Q: The target is a dehydrogenase from Vibrio: MSYNAQEQAVIDTVNYYITGVESKKDAKENIEKAFYSSTNLHSVGADGTLEFLPRDALVQYVTGDMPETIGEILAVEVINDMALVKVRLILKEFDFFDYLTLLKLDSGWKIVSKTFTIIDK

The starting nanobody, numbered sequentially along its chain, is: DVQLVESGGGLVQPGGSLRLSCAASGFTISRVNMGWFRQAPGKEREFIGAIRGSTGKAFYAVSVKGRFTISRDNSKNTLYLQMNSLRPEDTAVYYCAATAGVFLTIPTLYDYWGQGTLVTVSS

Backbone model:
């Protein structure tokens, strides 16, 4: 699939996140390149309420006992200085599905929101 | 009031087995995610495994996979940890914990904790 320059720039930002999750070694650096510092992650908790986590909880998870993961970009949409990217993280026992929203800041494209769910296999 | 009470710890020889229990009150264990953690003297709390309430699917740390099994009895509101092929490095205080969250390996994200039960594996 061919991407235009803006789509590729957005993909490059999301690929830092994917690289961080897949390699684990430089996870903190890569996640910080991808995510704006105050970005929260949102999901539905087991009790049906809204759960949110700060970016640094993602770093802790990835550098800890997160199982082996392969990342896949499913869709990219860019409108002016805003983007939506859908990501699947493939694990042996379950998948993460992410809706990532990005904004083009003076510092470049940054993920400013992650909403996600888990599907057990 | 929410309470988790671990039991079943004790002294066991290497290669032996123990089953730990975690009796929960004040909430229904199948409506949350539950985890087992351990802490050896002078070490940080270590993830052992967790069970997702909605599916009953269990997940394990690499160090215990194949030796430890998480199960539950919803009628008794009790979580279990079956520990087989025990080694001296399994010596620790074992804790159960509960969370509504989805990152099951991070101890600081668990809302409720038991007081722990000591497991000693002596050579």
């Amino acid at each position: 699939m061919s991407y235009n320059a803006q789509e590729q720039a957005v993909i490059d930002t999301v690929n830092y996140y994917i690289t961080g999750v897949e390699s684990k070694k430089d996870a903190k650096e890569n996640i910080e390149k991808a995510f704006y510092s105050s970005t929260n992650l949102h999901s539905v908790g087991a009790d049906g309420t809204l759960e949110f986590l700060p970016r640094d909880a993602l770093v802790q998870y990835v550098t800890g006992d997160m199982p082996e993961t392969i990342g896949e970009i499913l869709a990219v949409e860019v409108i002016n200085d805003m983007a939506l990217v859908k990501v699947r993280l493939i694990l042996k026992e379950f998948d993460f599905f992410d809706y990532l929203t990005l904004l083009k800041l003076d510092s470049g494209w940054k993920i400013v929101s992650k909403t996600f769910t888990i599907i057990d296999k | 009031d929410v309470q988790l009470v671990e039991s079943g710890g004790g002294l066991v020889q290497p290669g032996g087995s123990l089953r730990l229990s975690c009796a929960a009150s004040g909430f229904t264990i199948s409506r949350v995610n539950m985890g087992w953690f351990r802490q050896a003297p002078g070490k940080e709390r270590e993830f052992i495994g967790a069970i997702r309430g909605s599916t009953g699917k269990a997940f394990y740390a690499v160090s215990v996979k194949g030796r430890f099994t998480i199960s539950r009895d919803n009628s008794k509101n009790t979580l279990y940890l079956q520990m087989n092929s025990l080694r001296p490095e399994d010596t620790a205080v074992y804790y159960c914990a509960a969370t509504a969250g989805v990152f099951l390996t991070i101890p600081t994200l668990y809302d409720y904790w038991g007081q722990g039960t000591l497991v000693t594996v002596s050579s």

A: All structures and binding effects here are computational predictions, and none comes from an experimental measurement.

Q: What does Val32Leu do in the binder's CDR1?

A: It is predicted to strengthen binding, so this mutant becomes the working design. Valine only grazes target Ala46, and the longer leucine grazes both Ala46 and Asp47. It may fill the space beside that target loop better, though such light contacts explain little.

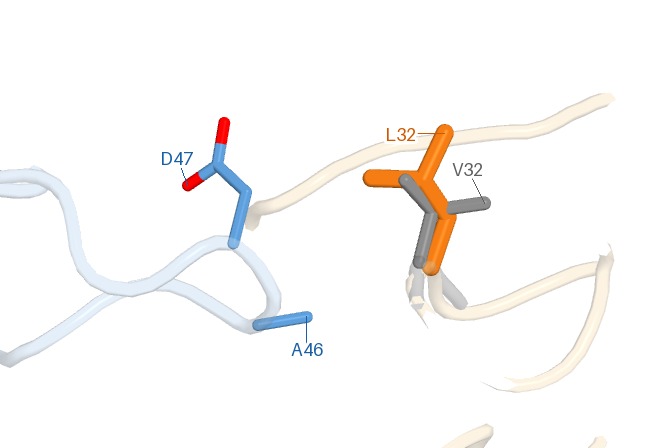
Val32Leu is shown with the old side chain in gray, the new one in orange, and target Ala46 and Asp47 in blue. These views use one predicted model apiece and draw its polar contacts as dashes; the text follows the consensus of the predictions, so the two can differ.

Q: And Asn33Tyr, at the neighboring position?

A: This substitution is predicted to weaken binding, and Asn33 stays. The asparagine sits just within reach of target Ala46. The mutant cannot be placed reliably on the target, so the idea that the ring is too bulky remains an inference.

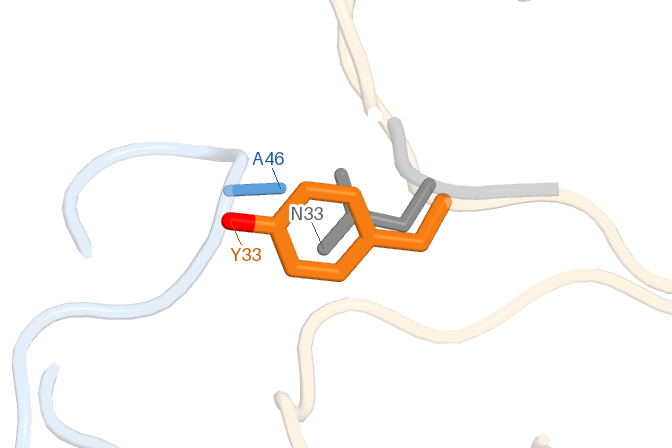
Asn33Tyr is shown beside target Ala46.

Q: How does Thr55Asn fare in CDR2?

A: Predicted binding is essentially unchanged, and the working design keeps threonine. Thr55 rests against target Asp120 and hydrogen-bonds to it. Asparagine gives up the packing but retains the bond, which suggests that either small polar side chain can serve this carboxylate.

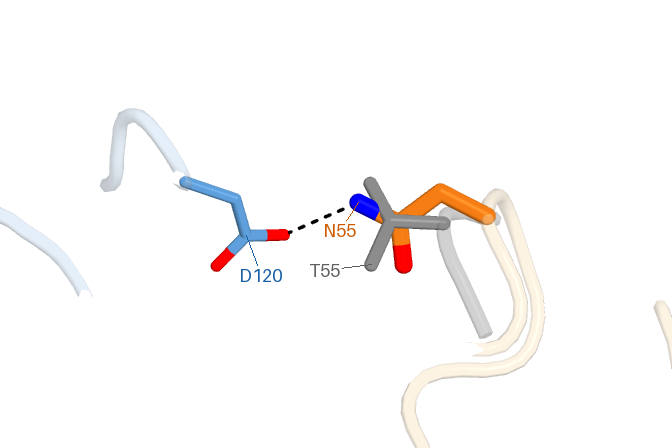
Thr55Asn appears with target Asp120.

Q: What happens with Phe103Val in CDR3?

A: It is predicted to weaken binding greatly and is dropped. Phe103 nestles among target Leu41, Leu53, Ala57, Leu58, Tyr61, Phe96 and Phe116, a hydrophobic pocket formed by strands and a helix. There is no dependable model of the mutant complex, but valine is probably too short to fill that space.

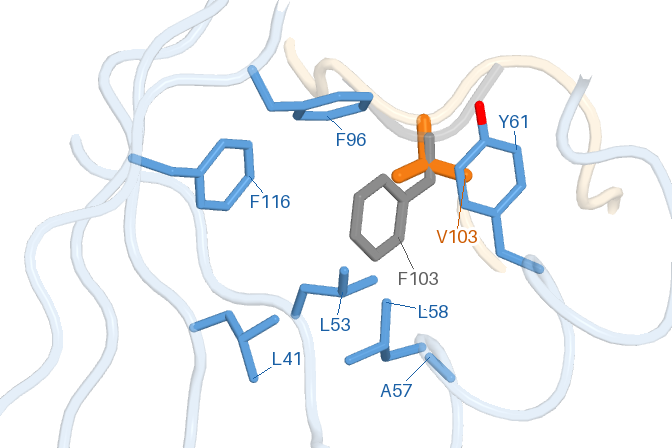
Phe103Val is shown among target Leu41, Leu53, Ala57, Leu58, Tyr61, Phe96 and Phe116.

Q: What about Ala100Asn, also in CDR3?

A: This mutant is predicted to strengthen binding, and Asn100 joins Leu32 in the working design. Alanine lies against target Asp47 and shares a backbone-to-backbone hydrogen bond with Ala46. Asparagine preserves both and extends the packing to target Gly45 and Glu51. It also hydrogen-bonds to the backbone of Ala46 and Asp47 and to the side chains of Asp47, Thr49 and Glu51. A polar group plausibly suits this polar, acidic stretch better than a methyl does.

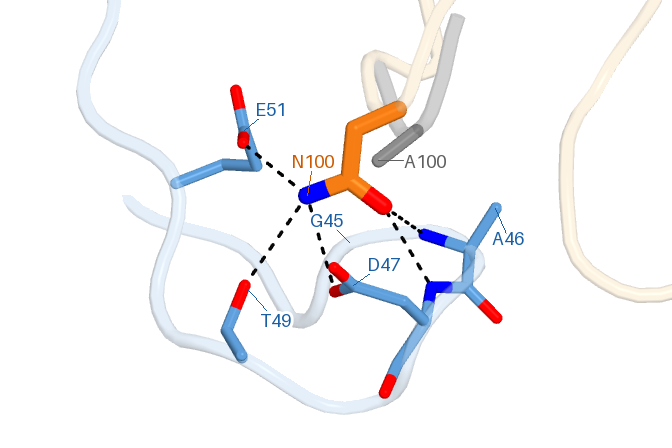
Ala100Asn is drawn with target Gly45, Ala46, Asp47, Thr49 and Glu51.

Q: Further along that binder loop, what does Val102Ser do?

A: Serine is predicted to strengthen binding and is carried forward. Valine leans on target Phe116 and Ile118. Serine keeps the Phe116 contact and hydrogen-bonds to target Glu51 through both its backbone and its hydroxyl, while binder Asn100 loses its own bond to Glu51. The gain could reflect the new bonds or the removal of a branched, nonpolar group from beside a charged residue.

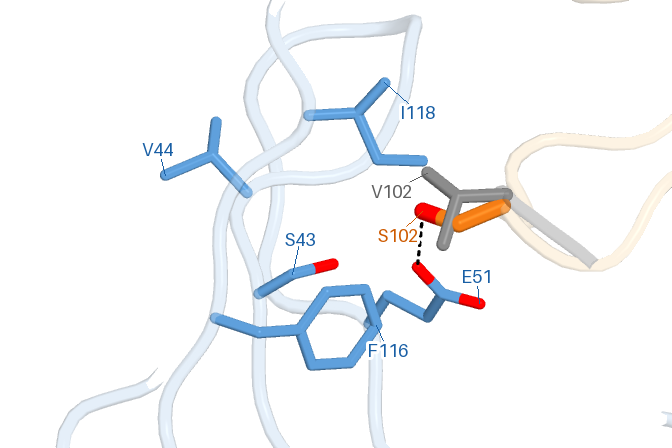
Val102Ser is shown with target Ser43, Val44, Glu51, Phe116 and Ile118.

Q: Back in CDR1, what is the effect of Asn33Phe?

A: Binding is predicted to weaken sharply, so asparagine remains. The ring presses on target Ala46, which asparagine only brushes. Elsewhere, binder Thr55 loses its hydrogen bond and packing with target Asp120, and binder Lys57 loses contact with that residue too. Taken with the tyrosine result, this suggests that a large ring here disturbs how the nanobody sits.

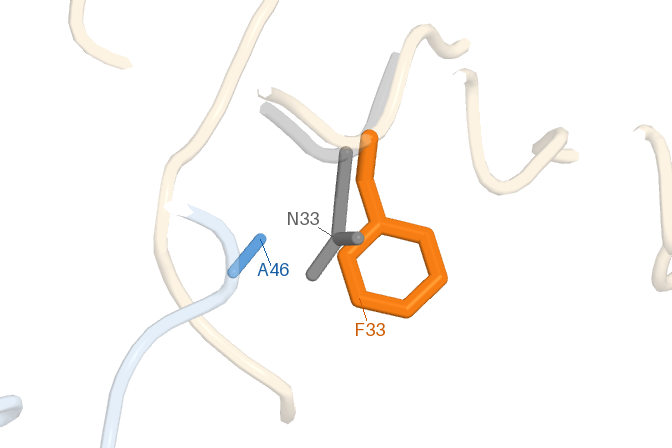
Asn33Phe appears next to target Ala46.

Q: How does Phe103Thr compare with the working design?

A: It is predicted to weaken binding severely and is not kept. The mutant's position on the target is too uncertain for its contacts to be read. Threonine is about as short as valine and more polar, so it is probably a poor replacement for a ring surrounded by the target's leucines and aromatic residues.

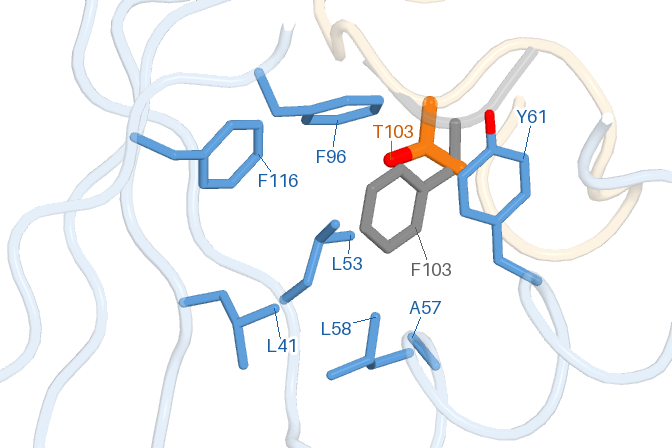
Phe103Thr is drawn amid target Leu41, Leu53, Ala57, Leu58, Tyr61, Phe96 and Phe116.

Q: What comes of Arg52Phe in CDR2?

A: This substitution is predicted to weaken binding by a wide margin, and Arg52 stays. Arginine lies along target Ile118 and Asp120 and forms a salt bridge with the latter. Phenylalanine contacts target Phe94 and Ile118 but has no charge to pair with the aspartate. Binder Lys57 also loses its packing and salt bridge with target Glu93. The new hydrophobic contact apparently cannot make up for the lost charge pairing.

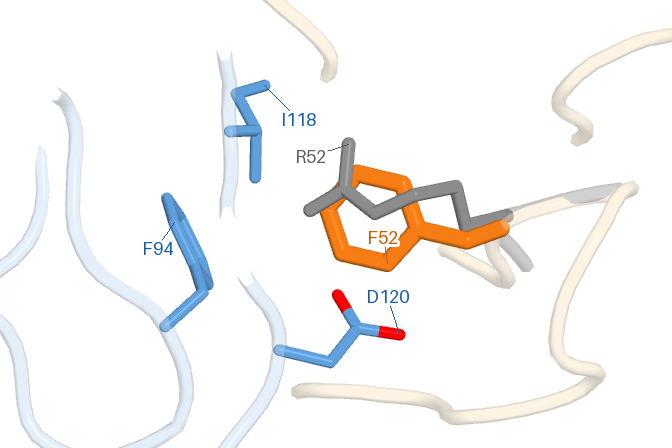
Arg52Phe is shown with target Phe94, Ile118 and Asp120.

Q: What does Asn100Ser change?

A: Predicted binding holds about level, and the working design retains Asn100. Serine keeps the packing on target Gly45 and Asp47 and the backbone-to-backbone bond with Ala46, but lacks asparagine's other hydrogen bonds. Meanwhile, binder Thr105 gains contact with target Tyr61, and binder Lys57 loses its bond to the backbone of target Lys121. Asparagine's full network therefore seems dispensable, and a small polar residue may be enough.

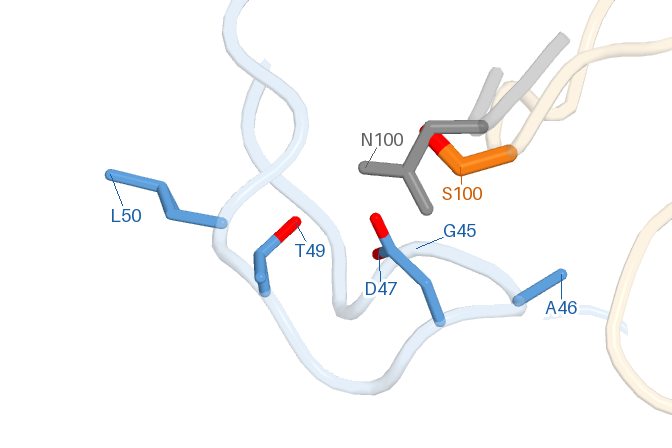
Asn100Ser appears with target Gly45, Ala46, Asp47, Thr49 and Leu50.

Q: And Phe59Leu in CDR2?

A: Leucine is predicted to weaken binding, so it is set aside. Phe59 rests against target Glu93 and Phe94, whereas leucine hardly reaches Phe94. Binder Lys57 again loses its packing and salt bridge with Glu93. The broad ring may both cover this patch and help hold the nearby lysine in place.

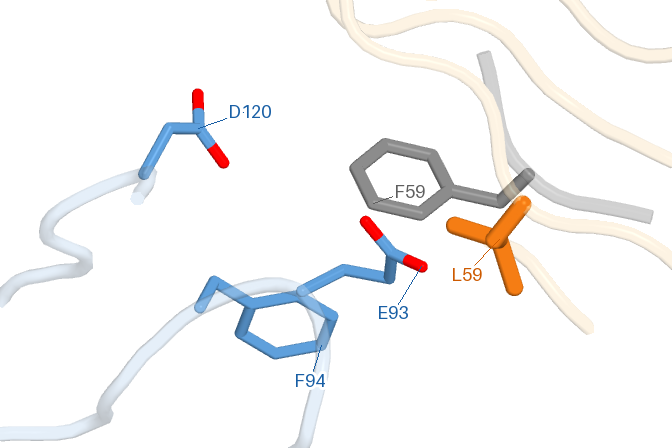
Phe59Leu is drawn beside target Glu93, Phe94 and Asp120.

Q: What is the outcome for Arg52Tyr?

A: It is predicted to weaken binding greatly, leaving arginine in place. Like phenylalanine, tyrosine meets target Phe94 and Ile118 and forfeits the salt bridge to Asp120. Target Glu93 also loses its salt bridge with binder Lys57 and its packing with both Lys57 and Phe59. A hydroxyl on the ring seems to be no substitute for a positive charge in this acidic region.

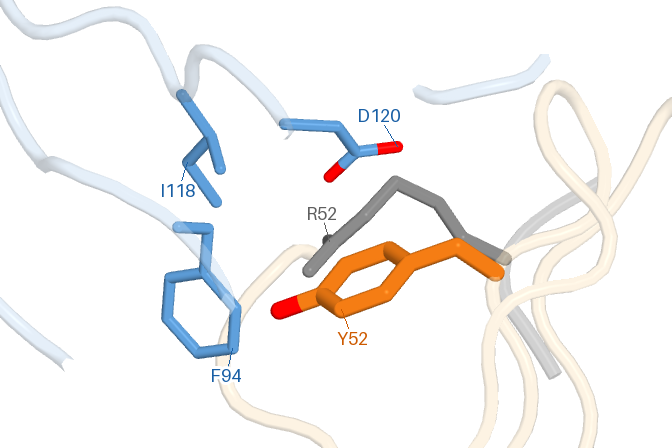
Arg52Tyr is shown near target Phe94, Ile118 and Asp120.

Q: How about Thr105Ile in CDR3?

A: Binding is predicted to weaken, and Thr105 is retained. Threonine sits against target Asp65, while isoleucine contacts Tyr61 and Gly64 as well. The wider contact does not explain the result. One possibility is that covering an aspartate with a purely nonpolar side chain costs more than the added packing returns.

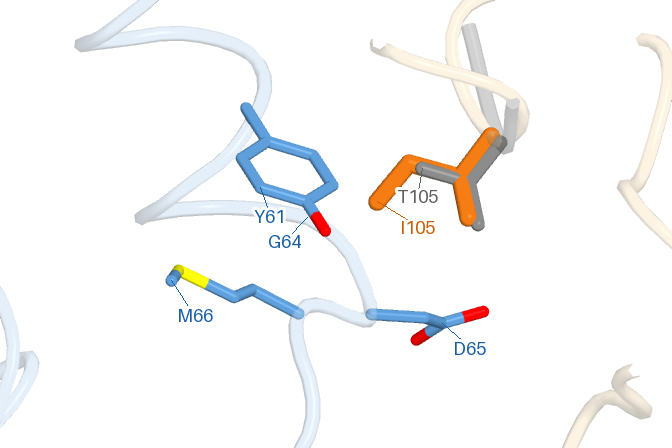
Thr105Ile appears with target Tyr61, Gly64, Asp65 and Met66.

Q: What follows from Ser102Ile?

A: This mutant is predicted to weaken binding, so serine stays. Isoleucine leans on target Phe116 and Ile118, as valine does, and gives up serine's hydrogen bonds to Glu51. Binder Asn100 regains its bond to Glu51, evidently without compensating. Both branched hydrophobic residues thus trail serine, suggesting that their bulk or nonpolar character is unwelcome here.

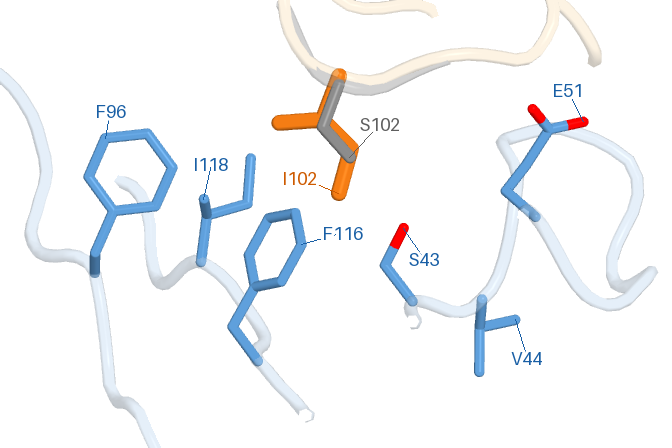
Ser102Ile is drawn with target Ser43, Val44, Glu51, Phe96, Phe116 and Ile118.

Q: What does Phe103Pro do?

A: Proline is predicted to weaken binding drastically and is discarded. Of the pocket that phenylalanine occupies, it contacts only target Tyr61. Binder Asn100 gains packing and a hydrogen bond with target Glu51, but binder Thr55 no longer rests on target Asp120, and binder Lys57 loses its packing and salt bridge with target Glu93. The largely vacant pocket is the likely cause, and proline's restricted backbone may contribute.

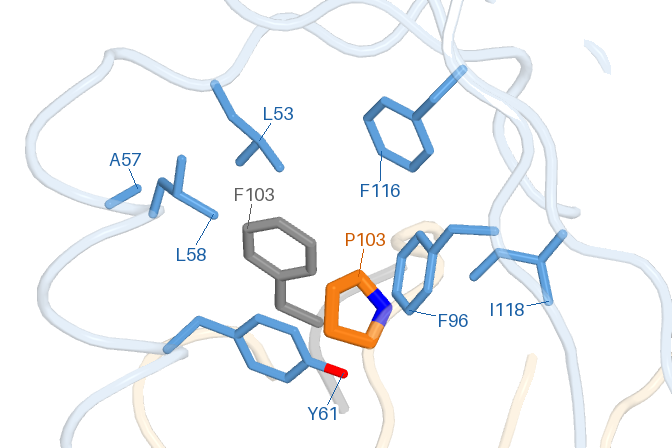
Phe103Pro is shown among target Leu53, Ala57, Leu58, Tyr61, Phe96, Phe116 and Ile118.

Q: And Ser102Gly?

A: The prediction is for about the same binding, and Ser102 remains in the working design. Glycine loses serine's bonds to target Glu51 and its contact with Phe116, and only skims Ile118. Binder Asn100 picks up a bond to Glu51, and binder Leu109 gains contact with target Ala57. Since glycine does as well without a hydroxyl, serine's advantage over valine and isoleucine may lie mostly in being small.

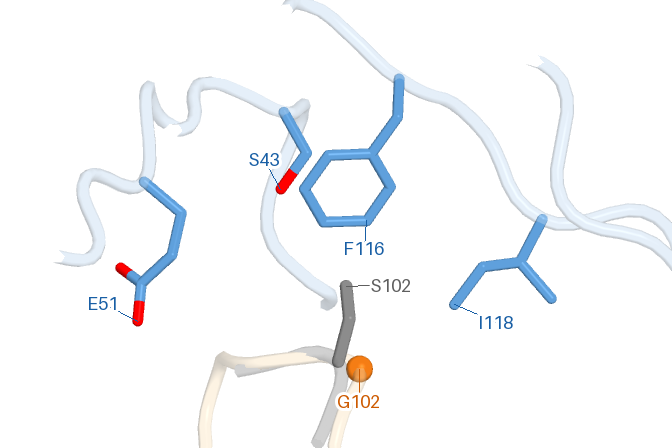
Ser102Gly appears with target Ser43, Glu51, Phe116 and Ile118.

Q: What is the effect of Arg31Met in CDR1?

A: It leaves predicted binding much as it is, so Arg31 is kept. Both side chains make only glancing contact with target Ala46 and Asp47. Although that aspartate is nearby, the arginine forms no salt bridge with it in the model, which may be why removing the charge matters little.

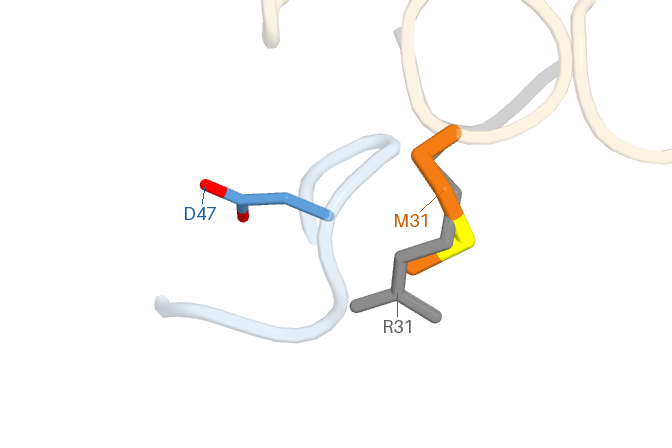
Arg31Met is drawn beside target Asp47.

Q: How does Phe103Met fare?

A: Methionine is predicted to weaken binding, though less than valine, threonine or proline, and Phe103 stays. It still reaches target Leu53, Leu58 and Tyr61, but loses the packing with Leu41, Ala57, Phe96 and Phe116. Binder Asn100 also stops resting against target Asp47. A long, flexible hydrophobic chain appears to fill part of the space that the ring occupies.

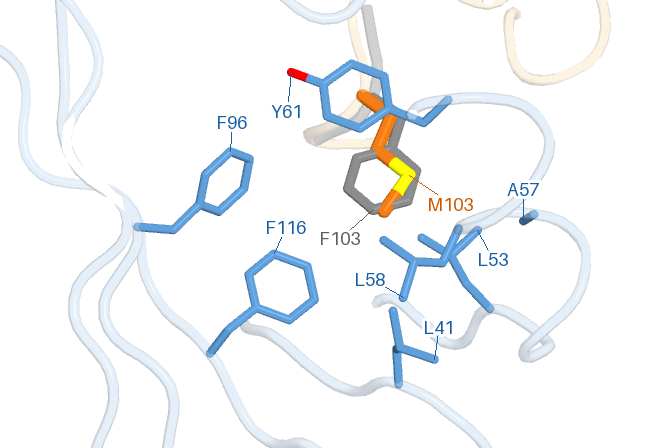
Phe103Met is shown amid target Leu41, Leu53, Ala57, Leu58, Tyr61, Phe96 and Phe116.

Q: Which design ranks highest overall?

A: It is Val32Leu + Ala100Asn + Val102Ser, a combination predicted to strengthen binding greatly relative to the start, with moderate confidence in the modelled interface. Its sequence is: DVQLVESGGGLVQPGGSLRLSCAASGFTISRLNMGWFRQAPGKEREFIGAIRGSTGKAFYAVSVKGRFTISRDNSKNTLYLQMNSLRPEDTAVYYCAATNGSFLTIPTLYDYWGQGTLVTVSS

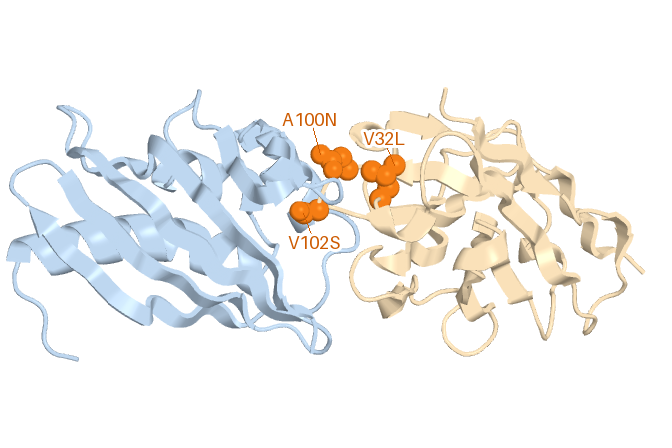
The whole final complex is shown with the target in pale blue, the binder in pale orange, and the side chains from Val32Leu + Ala100Asn + Val102Ser as orange spheres.

Q: What does this target want from a binder?

A: The predictions favor a hydrophobic anchor together with charged and polar partners for the target's acidic residues. Binder Phe103 supplies the anchor, in the pocket lined by target residues including Leu53, Leu58, Tyr61, Phe96 and Phe116. In CDR2, they favor a positive Arg52 against target Asp120 and an aromatic Phe59 against target Glu93 and Phe94, with threonine or asparagine at position 55. The salt bridge from binder Lys57 to target Glu93 disappears in several poorer mutants, although no substitution tests it alone.

Elsewhere on the binder, they favor a small polar residue at 100, either asparagine or serine, a very small one at 102, either serine or glycine, and leucine over valine at 32. Position 31 accepts arginine or methionine. The choices to avoid, each predicted to weaken binding, are phenylalanine or tyrosine at 33 or 52, leucine at 59, branched hydrophobic residues at 102, isoleucine at 105, and smaller, nonaromatic replacements for Phe103.